This protein is glycine cleavage system protein H from Bdellovibrionales, and the sequence shown may be only one domain of it. Proteins of this family carry reaction intermediates between the enzymes that break down glycine.

Target sequence: MDDVITYMGYEWILSEEDGVITVGINDDGLDEFAEILSIALPEEDEIVTPDGICGELETDQGPMNLYSPLKGRVIEVNEAVVENPSLVLEDCYGDGWLFKIEADRVEDVERLARASSSDDDDSEEAPDDDQD

The site considered here combines oily and acidic surface. Strands supply Leu37, Ser38, Ile39, Ala40, Cys54, Gly55, Glu56, Glu58 and Pro63. Loops add Glu35, Leu41, Glu43, Ile53 and Asn84, and helical residues Val82, Glu83 and Pro85 complete it. A binder therefore meets small and greasy side chains with several negative charges among them.

The binder is a three-helix miniprotein of 86 residues.

Starting binder sequence: SEEEARRRELEAQGRVLIRLMKVMSKVLRKLIEEGKREEAIRRFLKGNERFQEMLEALKEAGLEEIYEKFREALEEFIEEFEEALQ

Modelled complex:
């Protein structure tokens, strides 16, 4: 938990070694719905960026968009949750992980980690936000 | 610009929903095979409504390439569901 970065409020990000991150849905995200009907994950080798969604959970409360927090390449997807979406609800930090990304730039992973550890307020686009 | 960002988001959403249609087709066929025909029809109708709205949004945004891919995927989604109902 201490090593887990939050993204968009509902994704957890785990920094692995060699610039790899794992993405899943955190407890706050799961509080928004009771059932996952279908899951669309990115494909292996797909290039993803933060500029657009890369997947979706279809839930009983509507769609939940999936994002990559950085530019990179999808290196692994959890086929088990596509076959059995309830796994996300049952073990969101473990067997319910969604996909893994190899970052284009390792410093982007470091930037995510720094932003998360210095997160003293809710809406921060930069540490010095009122200076042009 | 904001318009360019919105168009990129729509295009990304279109690609993701094409993948969702493939997953949903498998889920719906399985529901029918398990005898859950009414549930499958309900989910199909809700999904189809959403996909039709997205198709229109892609058309209005002038995103021709993704619009054509989405339209083809949606036709396949509908055909596969109709076949599963036989």
């Amino acid at each position: 938990m201490d090593d887990v970065i939050t993204y968009m409020g509902y994704e957890w990000i785990l920094s692995e070694e060699d610039g790899v991150i794992t993405v899943g849905i955190n407890d706050d995200g799961l509080d928004e719905f009771a059932e996952i009907l279908s899951i669309a994950l990115p494909e292996e080798d797909e290039i993803v960026t933060p500029d657009g969604i890369c997947g979706e959970l279809e839930t009983d409360q509507g769609p939940m968009n999936l994002y990559s927090p950085l530019k990179g390449r999808v290196i692994e997807v959890n086929e088990a949750v596509v076959e059995n979406p309830s796994l996300v609800l049952e073990d969101c930090y473990g067997d319910g992980w969604l996909f893994k990304i190899e970052a284009d730039r390792v410093e982007d992973v470091e930037r995510l980690a720094r932003a998360s550890s210095s997160d003293d307020d809710d809406s921060e686009e930069a540490p010095d936000d009122d200076q042009d | 610009s904001e318009e360019e960002a919105r168009r990129r988001e729509l295009e990304a959403q279109g690609r993701v929903l094409i993948r969702l249609m493939k997953v949903m087709s498998k889920v719906l066929r399985k529901l029918i095979e398990e005898g859950k025909r009414e549930e499958a029809i309900r989910r199909f109708l809700k999904g189809n409504e959403r996909f039709q709205e997205m198709l229109e949004a892609l058309k209005e945004a002038g995103l021709e390439e993704i619009y054509e891919k989405f339209r083809e995927a949606l036709e396949e989604f509908i055909e596969e569901f109709e076949e599963a109902l036989q």

Its first helix provides most of the contacts. Binder Gln13 packs against target Ile53, and Val16 lies against Ile53, Cys54 and Gly55. Arg19 forms a salt bridge with Glu46, Leu20 rests on Ala40, and Val23 meets Val82. From the second helix, Arg43 packs on Leu37, while Arg50 pairs with Glu56 and also covers Pro63. The structures and the binding outcomes described here are all computed predictions; none has been measured.

## Design 1: positions 12 and 43

Two replacements are made in the starting binder: alanine 12 to methionine and arginine 43 to methionine. Ala12, on helix 1, only lightly touches the target's Gly52 and Ile53. Arg43, on helix 2, lays its long side chain against the target's Leu37.

The design ranks far worse than the start, which remains the current lead. The model no longer places the complex with confidence, so no new contacts can be read. Losing a positive charge beside a glutamate-rich surface may contribute, but the two replacements are not separated.

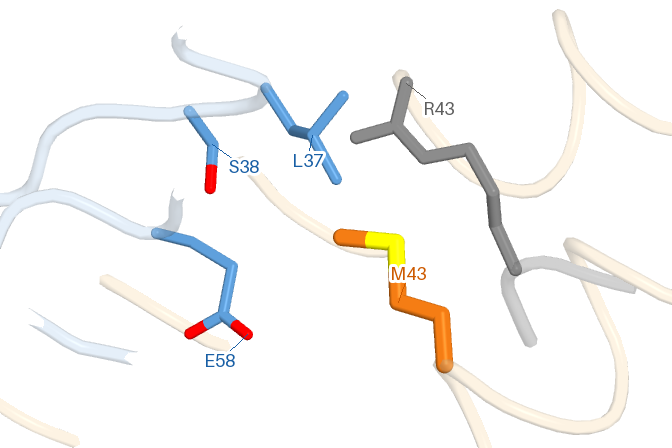
Arginine 43 to methionine, with the old side chain in gray, the new one in orange and the target's Leu37, Ser38 and Glu58 in blue. Throughout, dashed lines are the polar contacts of just the one model drawn; the text goes by what most predictions agree on, which may be fewer bonds.

## Design 2: position 19

Arginine 19 to glutamate is a single replacement on helix 1. In the current lead, the positive Arg19 forms a salt bridge with the target's negative Glu46.

By the model, this version is far less likely to bind, and arginine stays. No reliable arrangement of the complex emerges. The likely reason is charge: glutamate puts a negative group where the target already has Glu43 and Glu46, so attraction would give way to repulsion.

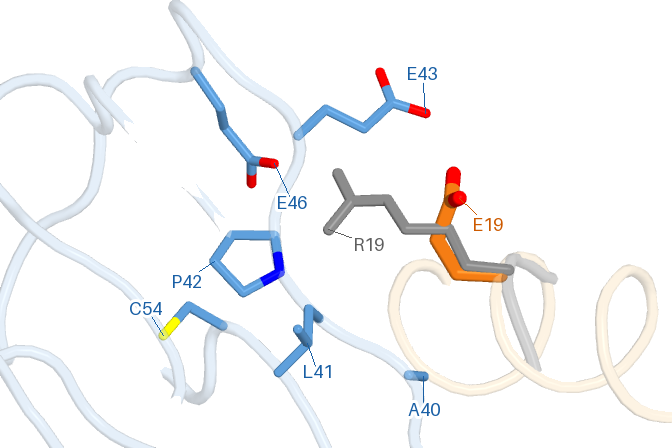
Arginine 19 to glutamate, laid onto the earlier design's pose, near the target's Ala40, Leu41, Pro42, Glu43, Glu46 and Cys54.

## Design 3: positions 13 and 16

Here glutamine 13 to arginine is combined with valine 16 to asparagine. Both residues sit on helix 1 and face the same part of the target: Gln13 packs on Ile53, and Val16 covers Ile53, Cys54 and Gly55.

The modelled interface deteriorates severely, and the lead is unchanged. Again the prediction offers no trustworthy contacts. Asparagine is polar where valine was greasy, which probably suits Ile53 poorly, though this pair cannot show how much of the loss belongs to either replacement.

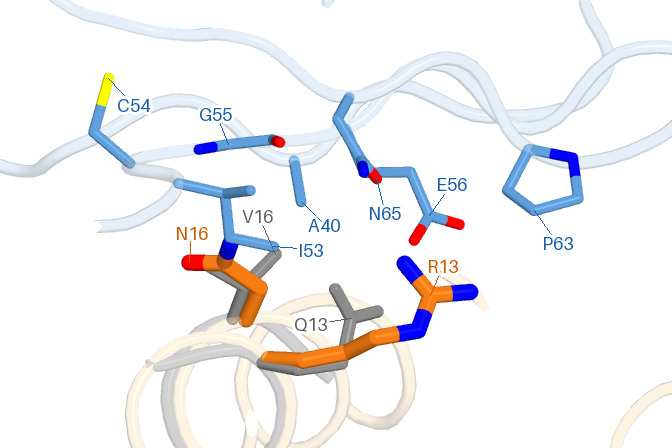
Valine 16 to asparagine and glutamine 13 to arginine, laid onto the earlier design's pose, beside the target's Ala40, Ile53, Cys54, Gly55, Glu56, Pro63 and Asn65.

## Design 4: position 23

Valine 23 to alanine trims a side chain on helix 1. The valine packs against the target's Val82.

This design ranks better than the start and becomes the current lead, so Ala23 is carried forward. The alanine makes only light contact with the target's Ile39 and Val82. Elsewhere, binder Leu20 now also packs on Ser38, and Lys26 forms a salt bridge with Glu83. One new feature is less welcome: binder Glu39 comes near the target's Glu35, which has the same charge. A smaller side chain at 23 seems to suit this spot, perhaps by allowing the neighbouring contacts to form.

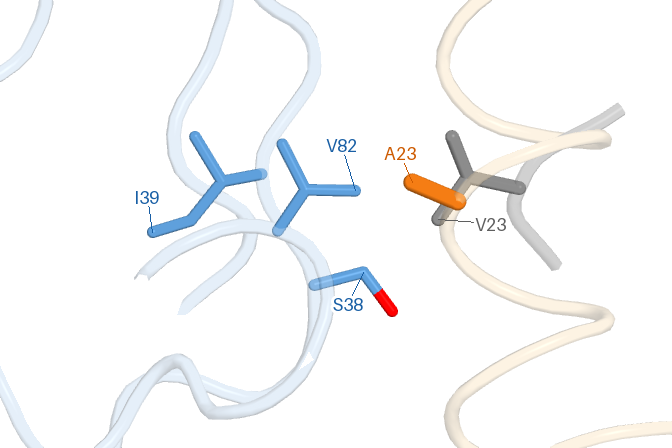
Valine 23 to alanine, with the target's Ser38, Ile39 and Val82.

## Design 5: positions 13 and 23

Two helix 1 residues change together in the new lead: glutamine 13 to alanine and alanine 23 to leucine. Gln13 packs on the target's Ile53, and Ala23 grazes Ile39 and Val82.

The result ranks far worse, so Gln13 and Ala23 are both kept. The predicted complex is too uncertain to yield contacts. Leucine is larger than either the alanine or the original valine, and its bulk may not fit near Ile39 and Val82; the loss of Gln13's contact is an equally open explanation.

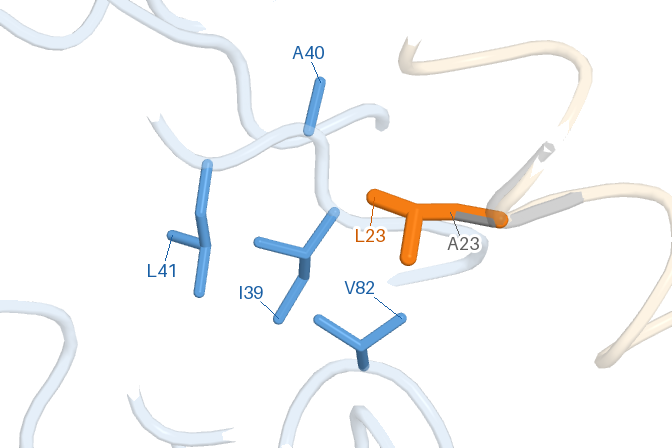
Alanine 23 to leucine, laid onto the earlier design's pose, near the target's Ile39, Ala40, Leu41 and Val82.

## Design 6: positions 27 and 71

Valine 27 to asparagine is paired with arginine 71 to lysine. Val27, near the end of helix 1, packs on the target's Pro85. Arg71, on helix 3, has no steady contact with the target.

The modelled interface improves, and both replacements enter the current lead. Asn27 gives up the packing on Pro85 but hydrogen-bonds through its side chain to the backbone of the target's Leu37, and also to Ser38. Binder Met24 now packs on Glu58 as well. Lys71 still touches nothing on the target, so the new hydrogen bonds are the more plausible source of the gain, although the pair was not tested apart.

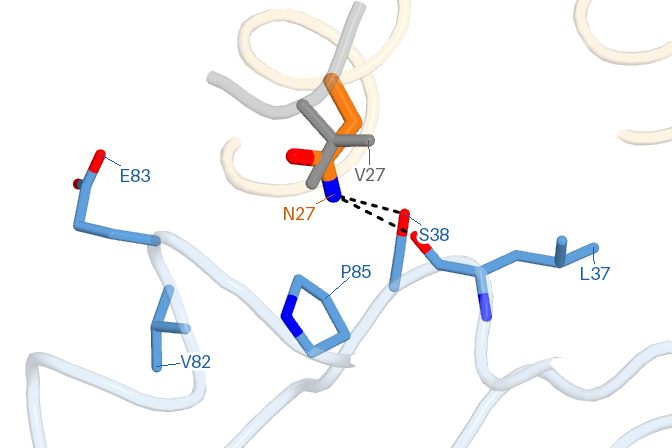
Valine 27 to asparagine, with the target's Leu37, Ser38, Val82, Glu83 and Pro85.

## Design 7: position 20

Leucine 20 to alanine shortens a side chain in the middle of helix 1. In the current lead, Leu20 packs on three target residues: Ser38, Ile39 and Ala40.

The shortened version is predicted to be far less likely to bind, and leucine is retained. Ala20 packs only on the target's Glu56. Two neighbours lose ground too: Met24 no longer packs on Glu58, and Asn27 loses its hydrogen bond to Ser38. Alanine probably offers too little greasy surface here.

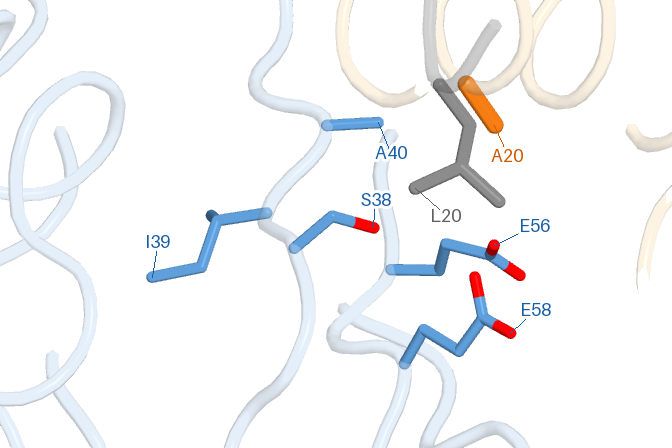
Leucine 20 to alanine, with the target's Ser38, Ile39, Ala40, Glu56 and Glu58.

## Design 8: positions 16 and 23

Valine 16 to asparagine returns, this time with alanine 23 to phenylalanine. Val16 packs on the target's Ile53, Cys54 and Gly55, while Ala23 lightly touches Ser38, Ile39 and Val82.

Against the current lead, this pair ranks far worse, and neither replacement is kept. The model settles on no dependable arrangement. A polar group at 16 and a bulky ring at 23 are both plausible causes, and the design does not tell them apart.

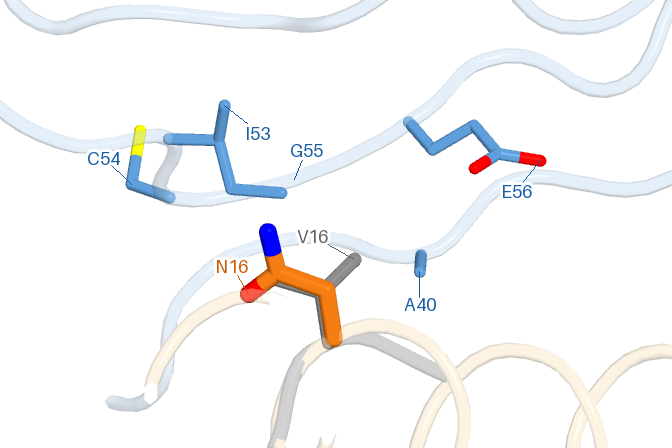
Valine 16 to asparagine, laid onto the earlier design's pose, beside the target's Ala40, Ile53, Cys54, Gly55 and Glu56.

## Design 9: position 79

Glutamate 79 to arginine reverses a charge on helix 3. The glutamate has no steady contact with the target.

The ranking is about the same, and the lead keeps Glu79. Arg79 finds no steady partner on the target either. That fits the outcome: a side chain this far from the interface has little chance to affect it directly, even when its charge flips.

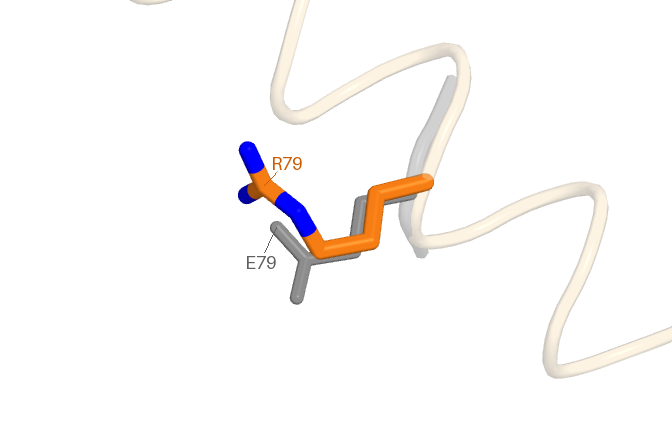
Glutamate 79 to arginine, with no target residue close enough to be drawn.

## Design 10: positions 19 and 26

Arginine 19 to valine and lysine 26 to isoleucine replace two positive residues on helix 1 with greasy ones. Arg19 is well occupied in the current lead: it hydrogen-bonds to the backbone of the target's Leu41 and Cys54, packs on Glu43 and forms a salt bridge with Glu46. Lys26 forms a salt bridge with Glu83.

This design ranks better, so Val19 and Ile26 join the lead. Val19 packs on the target's Ala40, and Ile26 only brushes Val82 and Glu83. Asn27 gains packing on Pro85 but loses its hydrogen bond to the backbone of Leu37. Leu20 no longer packs on Ile39, nor Met24 on Glu58. More contacts disappear than appear, so the contacts do not explain the gain. A greasy match between Val19 and Ala40 may help.

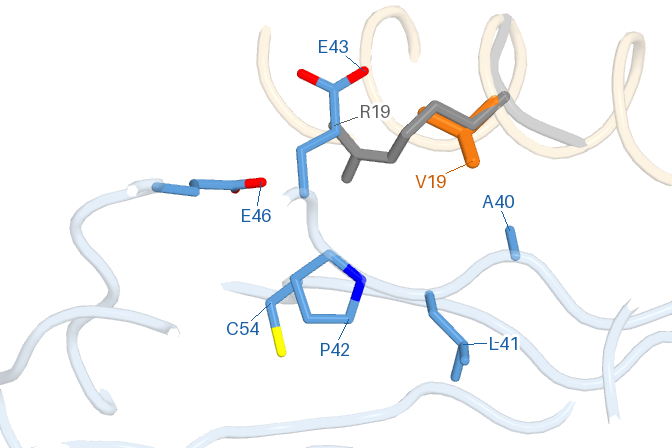
Arginine 19 to valine, with the target's Ala40, Leu41, Pro42, Glu43, Glu46 and Cys54.

## Design 11: positions 17 and 19

Leucine 17 to alanine is combined with valine 19 to arginine, which restores the original residue at 19. Leu17 makes slight contact with the target's Glu56, and Val19 packs on Ala40.

The modelled interface becomes far worse, leaving Leu17 and Val19 in place. Yet Arg19 recovers much of its old network: a hydrogen bond to the backbone of the target's Leu41, packing on Glu43 and a salt bridge with Glu46. Met24 packs on Glu58 again, and Asn27 regains its hydrogen bond to the backbone of Leu37. Ala17 has no steady target contact. These contacts do not account for so large a drop, and the blame cannot be divided between the two replacements.

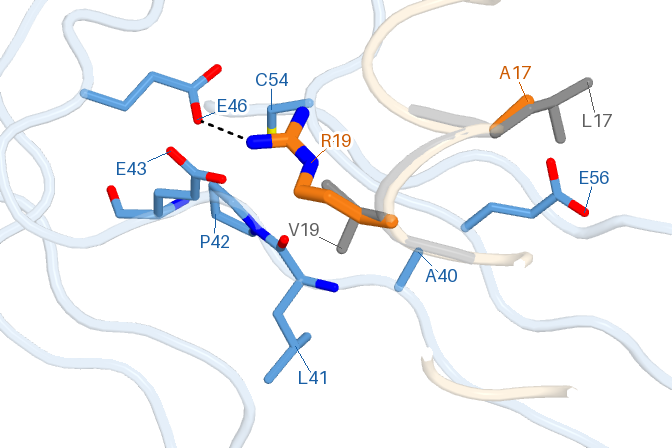
Valine 19 to arginine and leucine 17 to alanine, with the target's Ala40, Leu41, Pro42, Glu43, Glu46, Cys54 and Glu56.

## Design 12: position 16

Valine 16 to asparagine is now made alone. The valine packs on the target's Ile53, Cys54 and Gly55.

Even by itself, the replacement ranks far worse, and Val16 stays. Asn16 keeps its packing on Gly55 but loses Ile53 and Cys54; Met24's renewed packing on Glu58 does not make up for it. The likely reason is polarity, since asparagine is a poor substitute for valine against a greasy isoleucine.

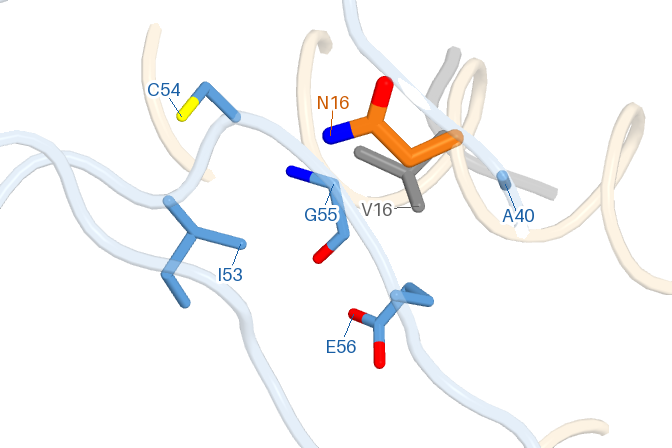
Valine 16 to asparagine, with the target's Ala40, Ile53, Cys54, Gly55 and Glu56.

## Design 13: position 20

Leucine 20 to tyrosine introduces a larger, aromatic side chain with a polar end. Leu20 packs on the target's Ser38 and Ala40 in the current lead.

The model rates this design far less likely to bind, so leucine remains. It gives no firm placement from which to read Tyr20's contacts. The added size, the polar hydroxyl or both may be unsuited to the place leucine fills.

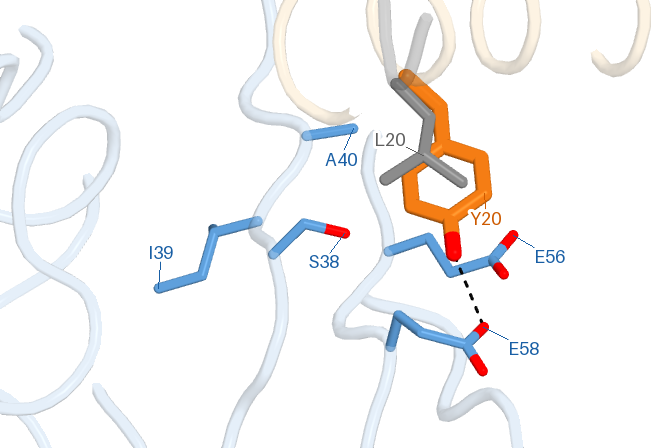
Leucine 20 to tyrosine, near the target's Ser38, Ile39, Ala40, Glu56 and Glu58.

## Design 14: positions 20 and 27

Leucine 20 to threonine is made with asparagine 27 to histidine. Leu20 packs on the target's Ser38 and Ala40; Asn27 hydrogen-bonds to Ser38 and packs on Pro85.

The pair ranks far worse, and the lead does not change. No confident contacts are available for either new residue. Threonine is smaller and more polar than leucine, which may weaken the greasy contact, but the histidine could matter just as much.

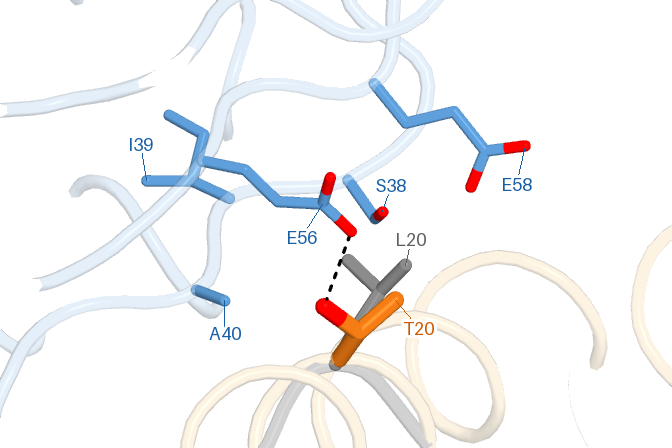
Leucine 20 to threonine, near the target's Ser38, Ile39, Ala40, Glu56 and Glu58.

## Design 15: position 20

Leucine 20 to phenylalanine tests a ring without tyrosine's hydroxyl. The starting contacts are again those of Leu20 with the target's Ser38 and Ala40.

The modelled interface deteriorates greatly, and Leu20 is kept. Phe20 still packs on Ser38 and Ala40, and adds Glu58. The contact list therefore does not explain the fall. The ring's size and rigidity may be the difficulty, since greasiness is preserved.

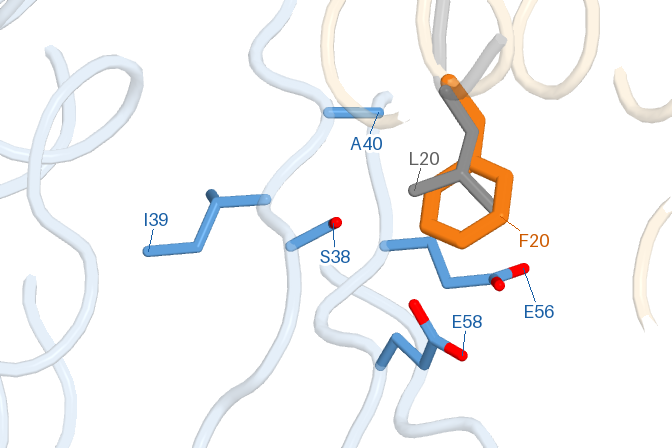
Leucine 20 to phenylalanine, with the target's Ser38, Ile39, Ala40, Glu56 and Glu58.

## Design 16: positions 24 and 50

Methionine 24 to asparagine, on helix 1, accompanies arginine 50 to histidine, on helix 2. Met24 lightly touches the target's Ser38 and Glu58. Arg50 forms a salt bridge with Glu56 and packs on Pro63.

This design ranks far worse, and both original residues stay. His50 keeps a hydrogen bond to Glu56 but loses the salt bridge and the packing on Pro63. Asn24 packs on Ser38 and hydrogen-bonds to Glu58, Leu20 adds packing on Ile39 and Glu58, and Asn27 regains its hydrogen bond to the backbone of Leu37. Losing arginine's firm positive charge opposite Glu56 is a plausible cause, though the asparagine cannot be cleared.

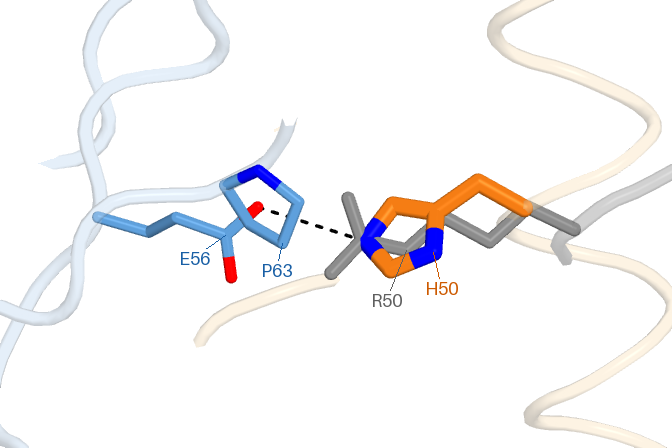
Arginine 50 to histidine, with the target's Glu56 and Pro63.

## Design 17: positions 16 and 30

Valine 16 to tyrosine and lysine 30 to arginine are made together on helix 1. Val16 packs on the target's Ile53, Cys54 and Gly55. Lys30 hydrogen-bonds to the backbone of Glu83.

By the model, binding becomes far less likely, and the lead again stands. Tyr16 nevertheless reaches more of the target, packing on Leu41, Pro42, Ile53, Cys54 and Gly55 and hydrogen-bonding to Glu46. Binder Arg15 also forms a salt bridge with Glu46, and Asn27 regains its bond to the backbone of Leu37. Arg30, however, has no steady contact. That loss may contribute, but the contacts as a whole do not explain the size of the decline.

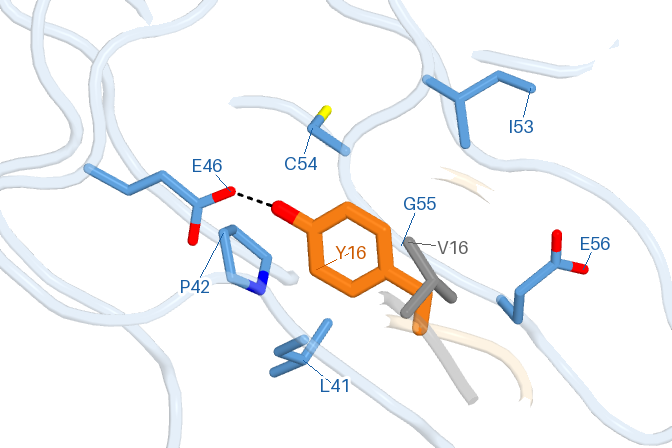
Valine 16 to tyrosine, with the target's Leu41, Pro42, Glu46, Ile53, Cys54, Gly55 and Glu56.

## Design 18: positions 20 and 24

Leucine 20 to methionine is paired with methionine 24 to alanine. Leu20 packs on the target's Ser38 and Ala40, and Met24 lightly touches Ser38 and Glu58.

The two versions rank about level, so the lead is not replaced. Met20 packs on Ser38, Ile39, Ala40, Glu56 and Glu58, while Ala24 only grazes Ser38. Arg50 gains a salt bridge with Glu58. Methionine is greasy and flexible, which may let it stand in for leucine, at least alongside Ala24.

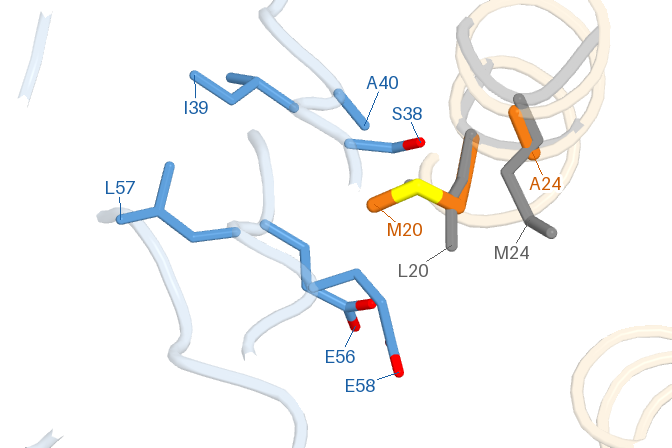
Leucine 20 to methionine and methionine 24 to alanine, with the target's Ser38, Ile39, Ala40, Glu56, Leu57 and Glu58.

## The best design and what the target wants

The overall best is the lead established by design 10. It differs from the start by alanine at 23, asparagine at 27, lysine at 71, valine at 19 and isoleucine at 26. It ranks far better than the starting binder, and its interface is predicted with confidence.

Final binder sequence: SEEEARRRELEAQGRVLIVLMKAMSINLRKLIEEGKREEAIRRFLKGNERFQEMLEALKEAGLEEIYEKFKEALEEFIEEFEEALQ

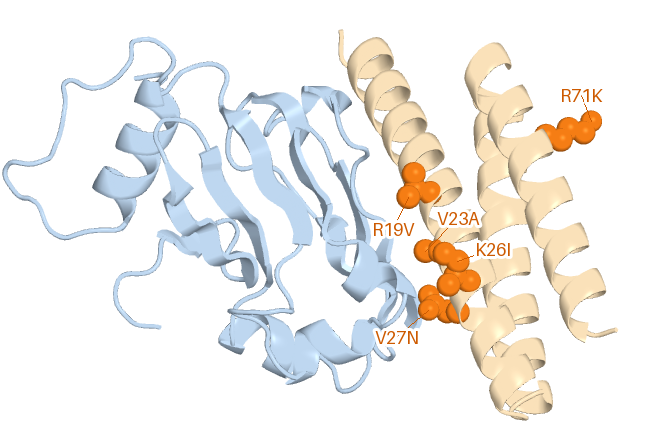
The whole final complex, with the target in pale blue, the binder in pale orange and the side chains that differ from the start as orange spheres.

The predictions favor a binder whose first helix lays a greasy stripe on the target. Position 16 wants valine against Ile53, Cys54 and Gly55: asparagine fails there even alone, and tyrosine fails alongside a change at 30. Position 20 wants a flexible, greasy side chain of leucine's size against Ser38 and Ala40. Alanine, tyrosine and phenylalanine each fail there alone, whereas methionine holds level when position 24 becomes alanine.

Position 23 favors something small near Ile39 and Val82. Alanine improves on valine by itself, while leucine and phenylalanine appear only in failing pairs. At 19, glutamate is a clear thing to avoid beside Glu43 and Glu46. Arginine serves the earlier leads, and valine ranks better when isoleucine arrives at 26, so the separate value of each is unknown.

Around this stripe, polar contacts appear useful. Asparagine at 27 can reach Ser38 and still pack on Pro85, and Lys30 can hold the backbone of Glu83. Arg43 serves Leu37 and Ser38, and Arg50 pairs with Glu56 while covering Pro63. Keeping these residues, along with Gln13 against Ile53, is the cautious choice, since the replacements tried at 13, 30, 43 and 50 all fail, but always in company.

Finally, a longer contact list is no guarantee. Phenylalanine at 20 and tyrosine at 16 both touch more of the target, yet the designs carrying them rank far worse. The predictions favor side chains whose size and polarity suit their place, and suggest spending little effort on positions such as 79 that never reach the target.